Side-chain swaps in a minibinder against a Deinococcus XRE family regulator

The binder covers a largely nonpolar patch of loops and strand residues on its target, a DNA-binding XRE family transcriptional regulator from Deinococcus, and extends to charged residues nearer the N-terminus. All structures and outcomes here are computed, so each verdict reflects a prediction and not an assay.

Target sequence: MDNHIRRLRTARQWTQADLAAELDVSRQTVNALETGKYDPSLPLAFRIARLFGRTIEEIFTDPDRPRESTAPAPPVKEPGYDHQTRVATALNELDILRELGEQGWELSGVELGELSFRRAASLPDAPPRWLYQRLSGALSVGQRNELLQQGWTPVDGSPGAVHYFKRPLP

Starting binder, 63 residues: NSFFTKEEREIKRELRRIAEYLLKKLAEKNPIAKELSKKFSEDMSAERFVRGVLWVISLVLLQ

The two are predicted to dock like this:
Amino acid sequence: MDNHIRRLRTARQWTQADLAAELDVSRQTVNALETGKYDPSLPLAFRIARLFGRTIEEIFTDPDRPRESTAPAPPVKEPGYDHQTRVATALNELDILRELGEQGWELSGVELGELSFRRAASLPDAPPRWLYQRLSGALSVGQRNELLQQGWTPVDGSPGAVHYFKRPLP
Amino acid sequence: NSFFTKEEREIKRELRRIAEYLLKKLAEKNPIAKELSKKFSEDMSAERFVRGVLWVISLVLLQ
């Protein structure tokens, strides 16, 4: 199965062994993935997607999809996204969120100790800036409803004991 | 092919074992850590597991 794993790995300056350790697989498995000789299980494909902050379809080419369209593709009008990830502890996480939100980075996913961001890449204007909150412990229905009324949106992947919210700035 | 050494593999395995123990002990004593422990899985890489436990520890220390 054709894929972009080698490109995504090398862009992060990771070795195959580094990627293998992140995925908890052998280096031989990473090599087989990168050469297209191995089709990952669905759980592994999701881990790869989360690790790189991309969709499965952005990483893996569907083998049944026509690849040989010889007509020039029209320019893609859908915004592409730039992606980045940041490693954090709970001590510096809010500073990272504030910094990247000011630069227009939208938090798209949270793994414990890792923040995944995206930002529209193709727009001529600056993308909107983002505000963030992190709340720990129980969140009452009333507290949640007040945040929603103020324009806060829950971030995907928030664990049940910690709640992340985002809000765009105009 | 790979720059990952035998020593690096051994260190990662040991760090994961230590992180697993620490998470267990935190979850026994702290309700937030107990809830967060449910997000850890066996198919998580050692590096991600260790980072996650460090994050949980840092959150608990903010209490």

In the starting model, binder helix 3 lies against target V87, T89, A90 and L91, helix 2 rests on target L112, P159, A161 and V162, and helix 1 forms a salt bridge with target D24. Every swap is in the binder. Each design is made from, and compared with, the working design, meaning the best one so far.

1. K39->N + E42->D. K39 in helix 2 packs against target L112 and P159, while E42, in the following loop, only grazes target D24. The design ranks higher and becomes the working design. N39 keeps the P159 contact, D42 makes backbone hydrogen bonds with target S26 and T29, and binder R9 gains a salt bridge to target E22. The shorter side chains may let the loop settle against the target, though this design cannot divide the credit.

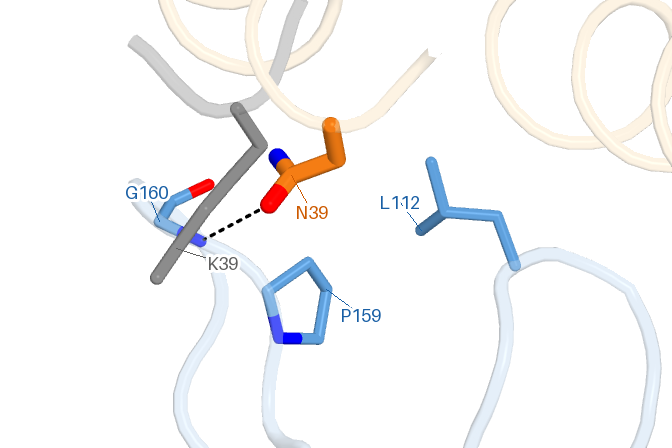
K39->N beside target L112, P159 and G160, with the old side chain gray, the new one orange and target residues blue. The close-ups each come from a single predicted structure, whose polar contacts are dashed; the text counts only contacts that most of the models share.

2. I32->M. I32 in helix 2 rests on target G137. The ranking is about the same, and I32 stays. Methionine touches target S136 instead, apparently trading one small contact for another.

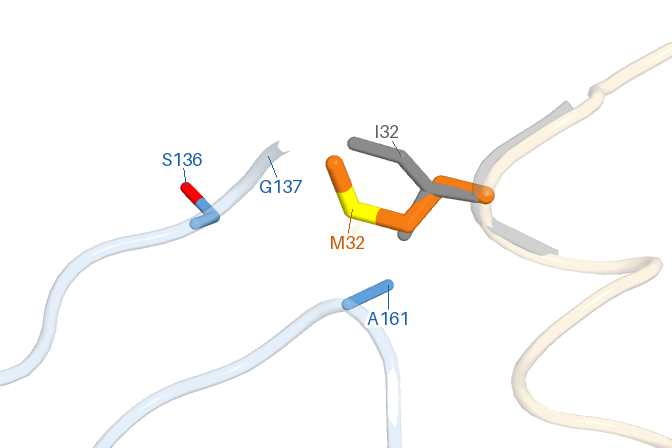
I32->M near target S136, G137 and A161.

3. R48->I + R51->W + Q63->E. In helix 3, R48 pairs with target E111, and R51 pairs with target E114 while packing on V87 and G113. The terminal Q63 hydrogen-bonds to target S136. This design ranks far lower. E63 keeps its bond, but I48 has no stable partner and W51 retains only V87. Removing two positive charges that face glutamates is the likely cost.

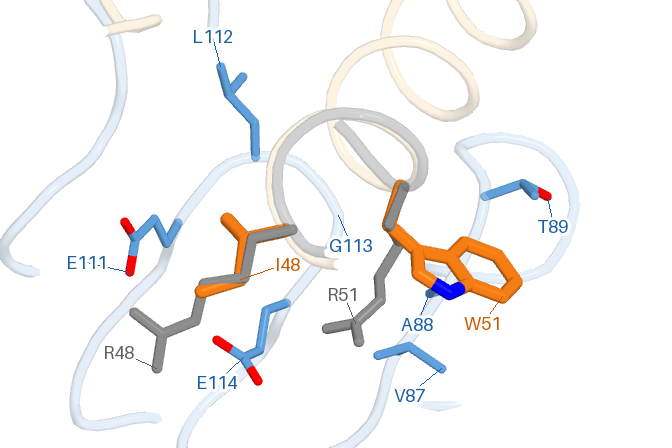
R48->I + R51->W near target V87, E111, G113 and E114.

4. W55->L. W55 in helix 3 lies among target T89, A90, E93, L112, G113 and V162, and hydrogen-bonds to E93. The swap underperforms in silico. Leucine keeps four of these neighbours but loses E93 and V162, although binder L59 picks up the latter. The site probably suits the indole because it offers both a broad nonpolar face and a hydrogen-bond donor.

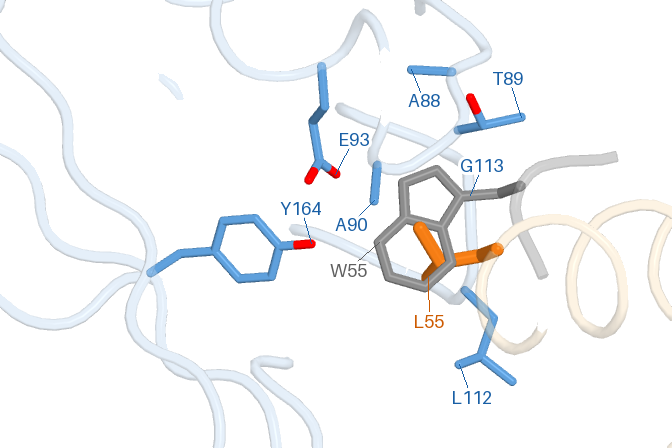
W55->L among target T89, A90, E93, L112 and G113.

5. K12->Y + S58->N. K12 in helix 1 forms a salt bridge with target D24 and bonds to the backbone of A21. S58 in helix 3 bonds to the target A90 backbone and packs on A90 and L91. The pair ranks lower. The binder shifts, Y12 finds no lasting contact, and N58 touches only L91. Polar anchors are lost in two helices, and either loss could be responsible.

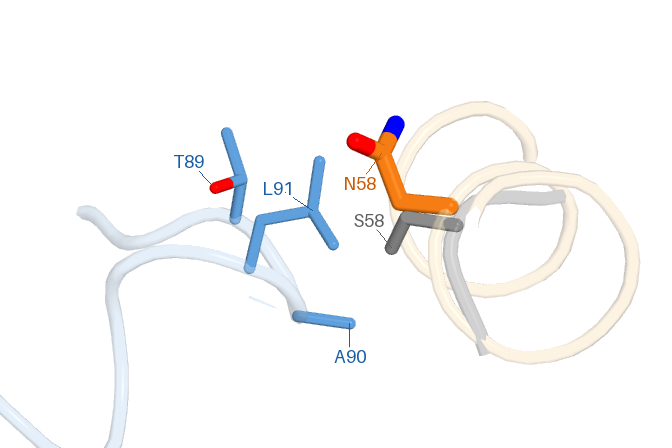
S58->N beside target T89, A90 and L91.

6. I32->D + R48->K. I32 sits on target G137, and R48 pairs with target E111. In silico, the result underperforms the working design. The pose moves, with K48 keeping the salt bridge and D32 only brushing target G137 and A161. A carboxylate may be poorly suited to that uncharged surface, but the lysine could also contribute.

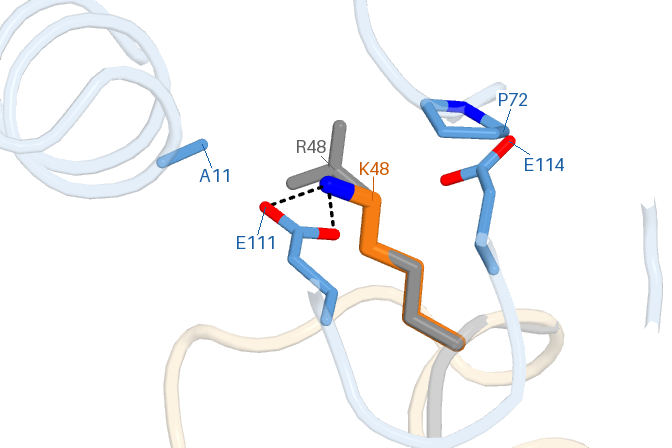
R48->K with target E111 and E114.

7. E20->K + S58->T + L59->A. E20 in helix 1 has no consistent target contact. In helix 3, S58 bonds to the target A90 backbone and packs on A90 and L91, while L59 packs on A90. The design ranks higher, and all three swaps carry forward. T58 keeps the serine's contacts and adds target T89, which binder L54 now also touches. A59 makes little contact and K20 no steady one. Threonine's extra methyl group and the smaller residue beside it may seat the helix better, though no swap is isolated.

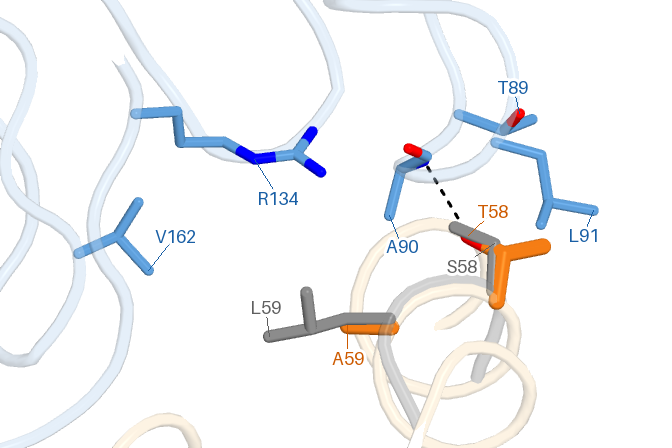
S58->T + L59->A near target T89, A90 and L91.

8. F3->Y + D43->L + R51->H. F3, in the N-terminal loop, packs on target L51 and makes a backbone hydrogen bond to E22. Loop residue D43 hydrogen-bonds to target Y38, S41 and, through backbone, R47. R51 contacts target V87, G113 and E114. The ranking falls far below the working design. Y3 and L43 hold no stable contacts, and H51 keeps only V87. Leucine cannot replace aspartate's side-chain hydrogen bonds, and their loss probably compounds that of the E114 salt bridge.

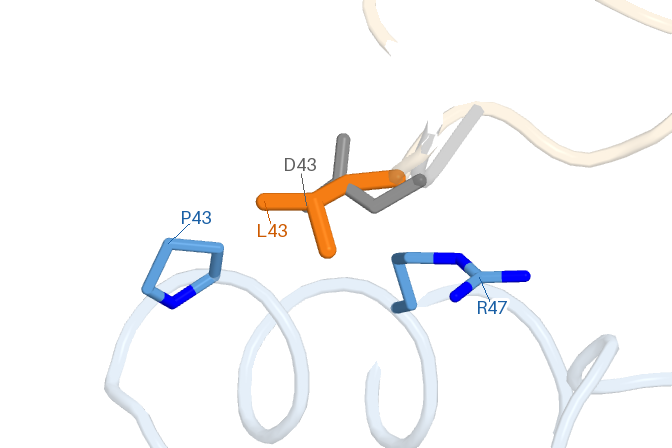
D43->L near target P43 and R47.

9. F3->Y + R48->K. F3 contacts target E22 and L51, and R48 pairs with target E111. This combination ranks lower. Y3 only skims target R12 and E22. K48 retains its salt bridge, yet binder T58 and L62 stop packing on target A90. Both swaps are chemically mild, and the contacts do not show which one matters.

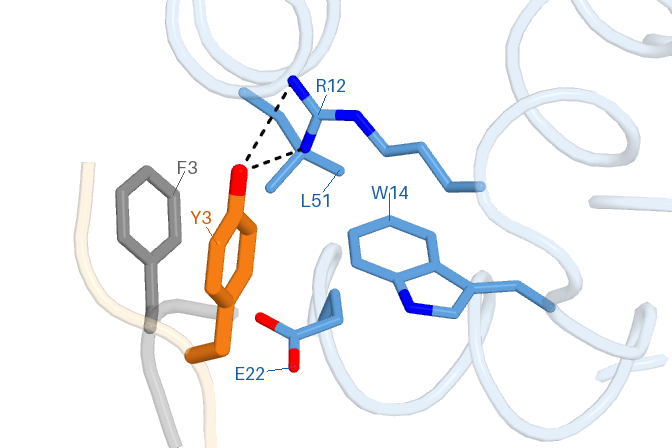
F3->Y near target R12, W14, E22 and L51.

10. I32->L. In the current working design, I32 has no steady partner on the target. The swap outperforms it in silico and is kept. L32 packs on target S136, while binder F3 gains contact with target W14 and binder F4 a backbone bond to E22. Methionine also reached S136 without benefit, in an earlier background, so that contact is an incomplete explanation. Leucine's shape may simply fit this helix position better.

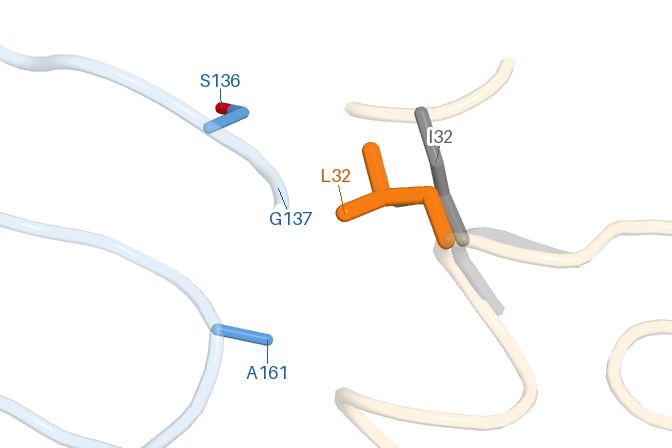
I32->L near target S136, G137 and A161.

11. L36->F + M44->W + R51->V. L36 in helix 2 packs on target L112, A161 and V162. Loop residue M44 lightly touches target D24, V25 and R47, and R51 contacts target V87, G113 and E114. The design ranks far lower. F36 adds target P159, W44 only grazes E111 and L112, and V51 loses E114. The missing salt bridge is again a plausible cause, as is the bulk of two new aromatic rings.

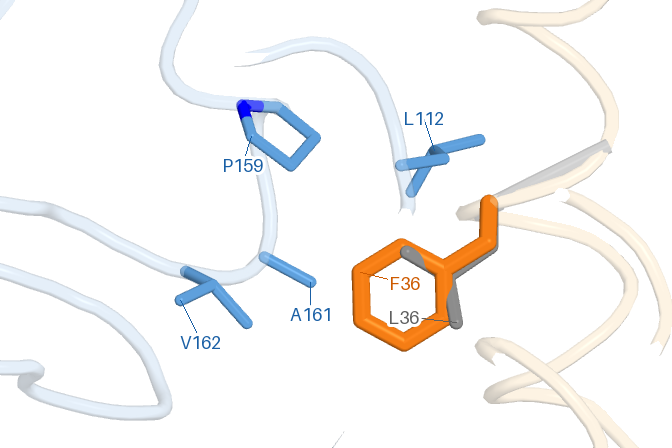
L36->F among target L112, P159, A161 and V162.

12. N39->K. N39 now packs on target L112, P159 and G160 and hydrogen-bonds to the G160 backbone. Restoring the starting lysine ranks lower. K39 touches only P159, which suggests that a short amide fits this target loop better than a long charged chain. The reversal also supports a role for N39 in the gain of design 1.

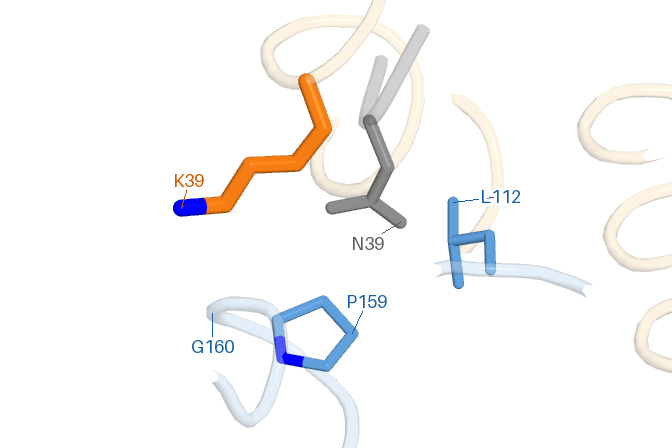
N39->K beside target L112, P159 and G160.

13. R9->I + A46->H + L62->V. R9 in helix 1 forms salt bridges with target D18 and E22 and packs on A21. In helix 3, A46 shares a backbone hydrogen bond with target D24, and L62 packs on target A90 and L91. Together the swaps underperform in silico. I9 and H46 have no lasting contacts, V62 keeps only L91, and binder K12 and R16 lose contacts with target D24. The binder appears to loosen its hold on this acidic stretch.

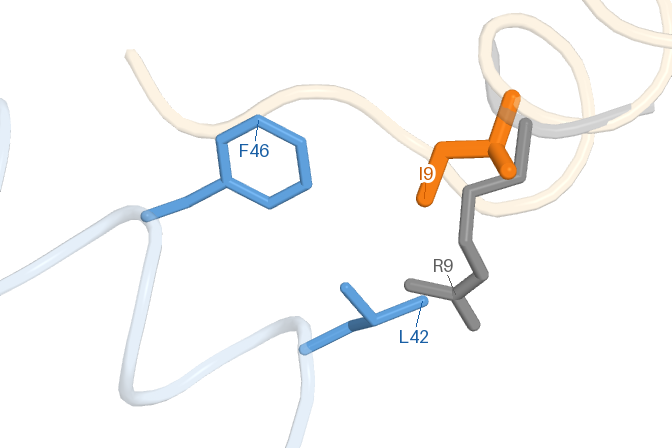
R9->I with target L42 and F46.

14. R16->Q + W55->M. R16 in helix 1 bonds to the target D24 backbone and packs on V25. W55 occupies its site around target A90, E93 and L112, now also reaching R134. The design ranks far lower. No reliable pose emerges, so new contacts cannot be assigned. Design 4 makes the missing indole a likely contributor, but R16 may matter too.

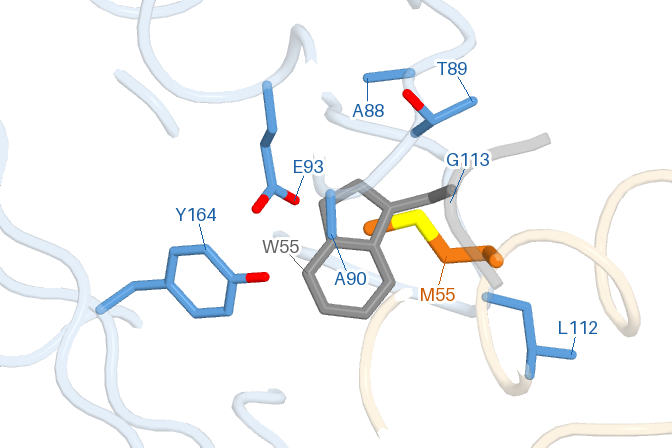
W55->M with target T89, A90, E93, L112 and G113.

15. F4->M. F4, in the N-terminal loop, contacts target E22 through a backbone hydrogen bond. The ranking is essentially unchanged, and F4 is retained. M4 keeps the bond and adds packing on target A21 and E22. The backbone bond probably explains why this side chain can be exchanged.

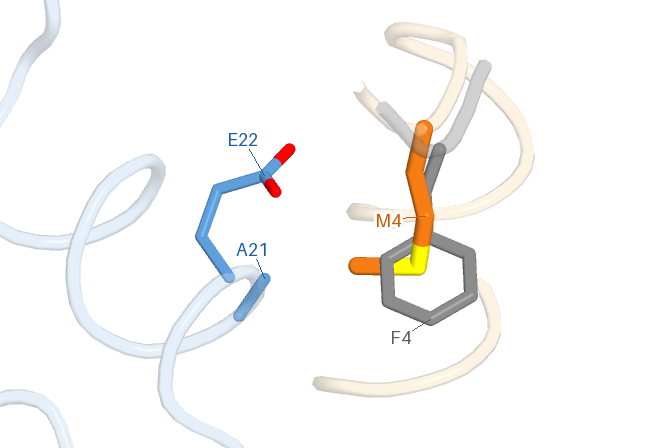
F4->M beside target A21 and E22.

16. K12->D + R51->D + T58->L. K12 and R51 pair with target D24 and E114, respectively, while T58 packs on target T89, A90 and L91 and bonds to the A90 backbone. This design underperforms by a wide margin in silico. Its placement on the target is uncertain. Both aspartates would face like charges in the former pose, and leucine lacks threonine's hydroxyl, so all three swaps could contribute.

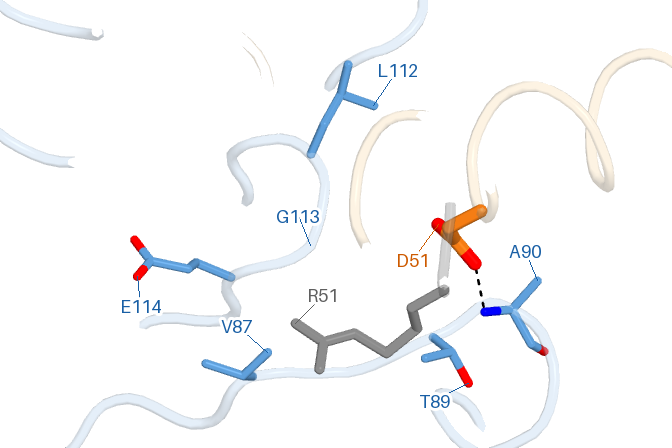
R51->D with target V87, G113 and E114.

17. F3->R + G52->F. F3 packs on target W14, and G52 in helix 3 makes slight contact with target L112. The pair ranks far lower. R3 has no stable partner. F52 packs on L112, but binder N39 loses its own contact there. A ring in place of glycine may crowd the helices around L112, and losing the F3 packing may add to the cost.

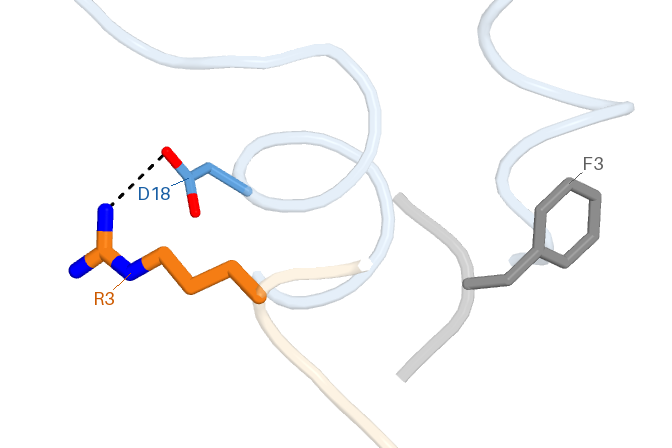
F3->R with target D18.

18. K12->R + F40->W + R48->K. K12 pairs with target D24, loop residue F40 packs on target L112, and R48 pairs with target E111. The result sits far lower in the ranking. Each new residue keeps the same partner, but binder N39 loses target L112 and its G160 bond, and binder A46 loses its backbone pairing with D24. The larger W40 may displace its neighbours, although the contacts leave the cause open.

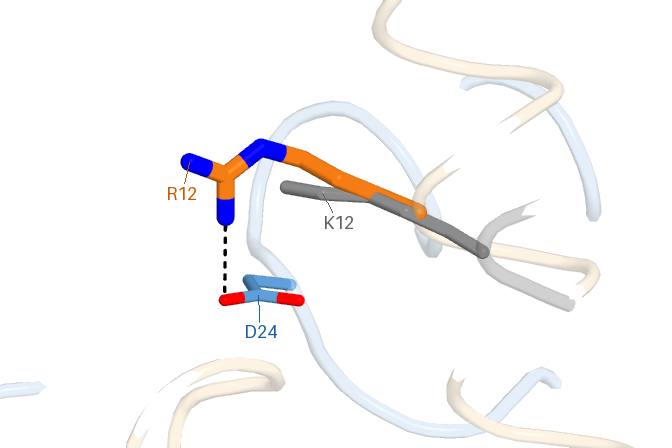
K12->R beside target D24.

19. N39->Y + W55->Y. N39 contacts target L112, P159 and G160, and W55 fills its site while bonding to target E93. The design ranks lower. Y39 keeps P159 and the G160 bond but loses L112. Y55 hydrogen-bonds to target E93 and Y164 but no longer reaches R134 or V162. The additional bond apparently does not offset the packing lost at the two positions.

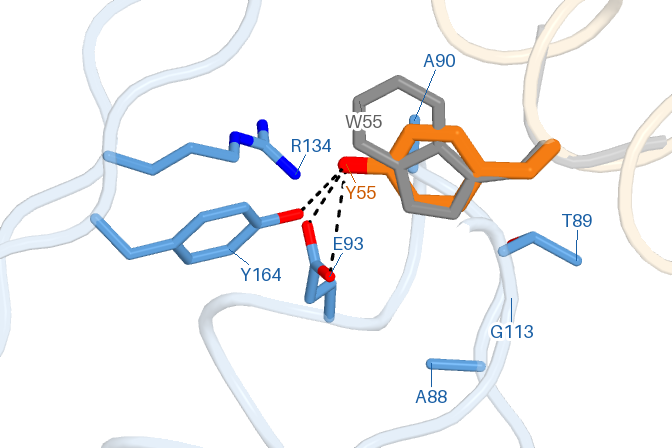
W55->Y among target T89, A90, E93, R134 and Y164.

Design 10 is the best overall and ranks far higher than the start, with a confidently predicted interface. It carries E20->K + I32->L + K39->N + E42->D + S58->T + L59->A.

Final binder: NSFFTKEEREIKRELRRIAKYLLKKLAEKNPLAKELSKNFSDDMSAERFVRGVLWVITAVLLQ

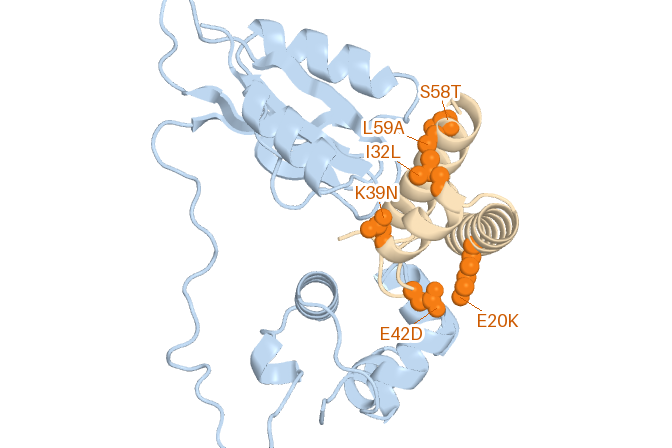
The final complex, with the target pale blue, the binder pale orange and side chains that differ from the start as orange spheres.

Against this target, the predictions favor tryptophan at binder position 55, packed among target T89, A90, L112 and V162 and bonded to E93. Nearby, they favor a small hydroxyl-bearing residue at 58 for the target A90 backbone and leucine at 62 against L91. Binder L36 and F40 cover target L112, with a short amide at 39 reaching the G160 backbone and leucine at 32 against S136. Single swaps support W55, N39 and L32, while the other preferences rest on contacts and combined swaps.

Around this core, the predictions favor positive charges facing the target's acidic residues: binder R9 with D18 and E22, K12 with D24, R48 with E111, and R51 with E114. Aspartates at binder 42 and 43 hydrogen-bond to target T29, Y38 and S41, and binder F3 rests on target W14, while position 4 tolerates methionine. The changes to avoid are replacing W55, removing or reversing those positive charges, and adding bulky rings around target L112. Every design that replaces R51 ranks far lower, and every design with lysine at 48 also falls, though neither change is tested alone.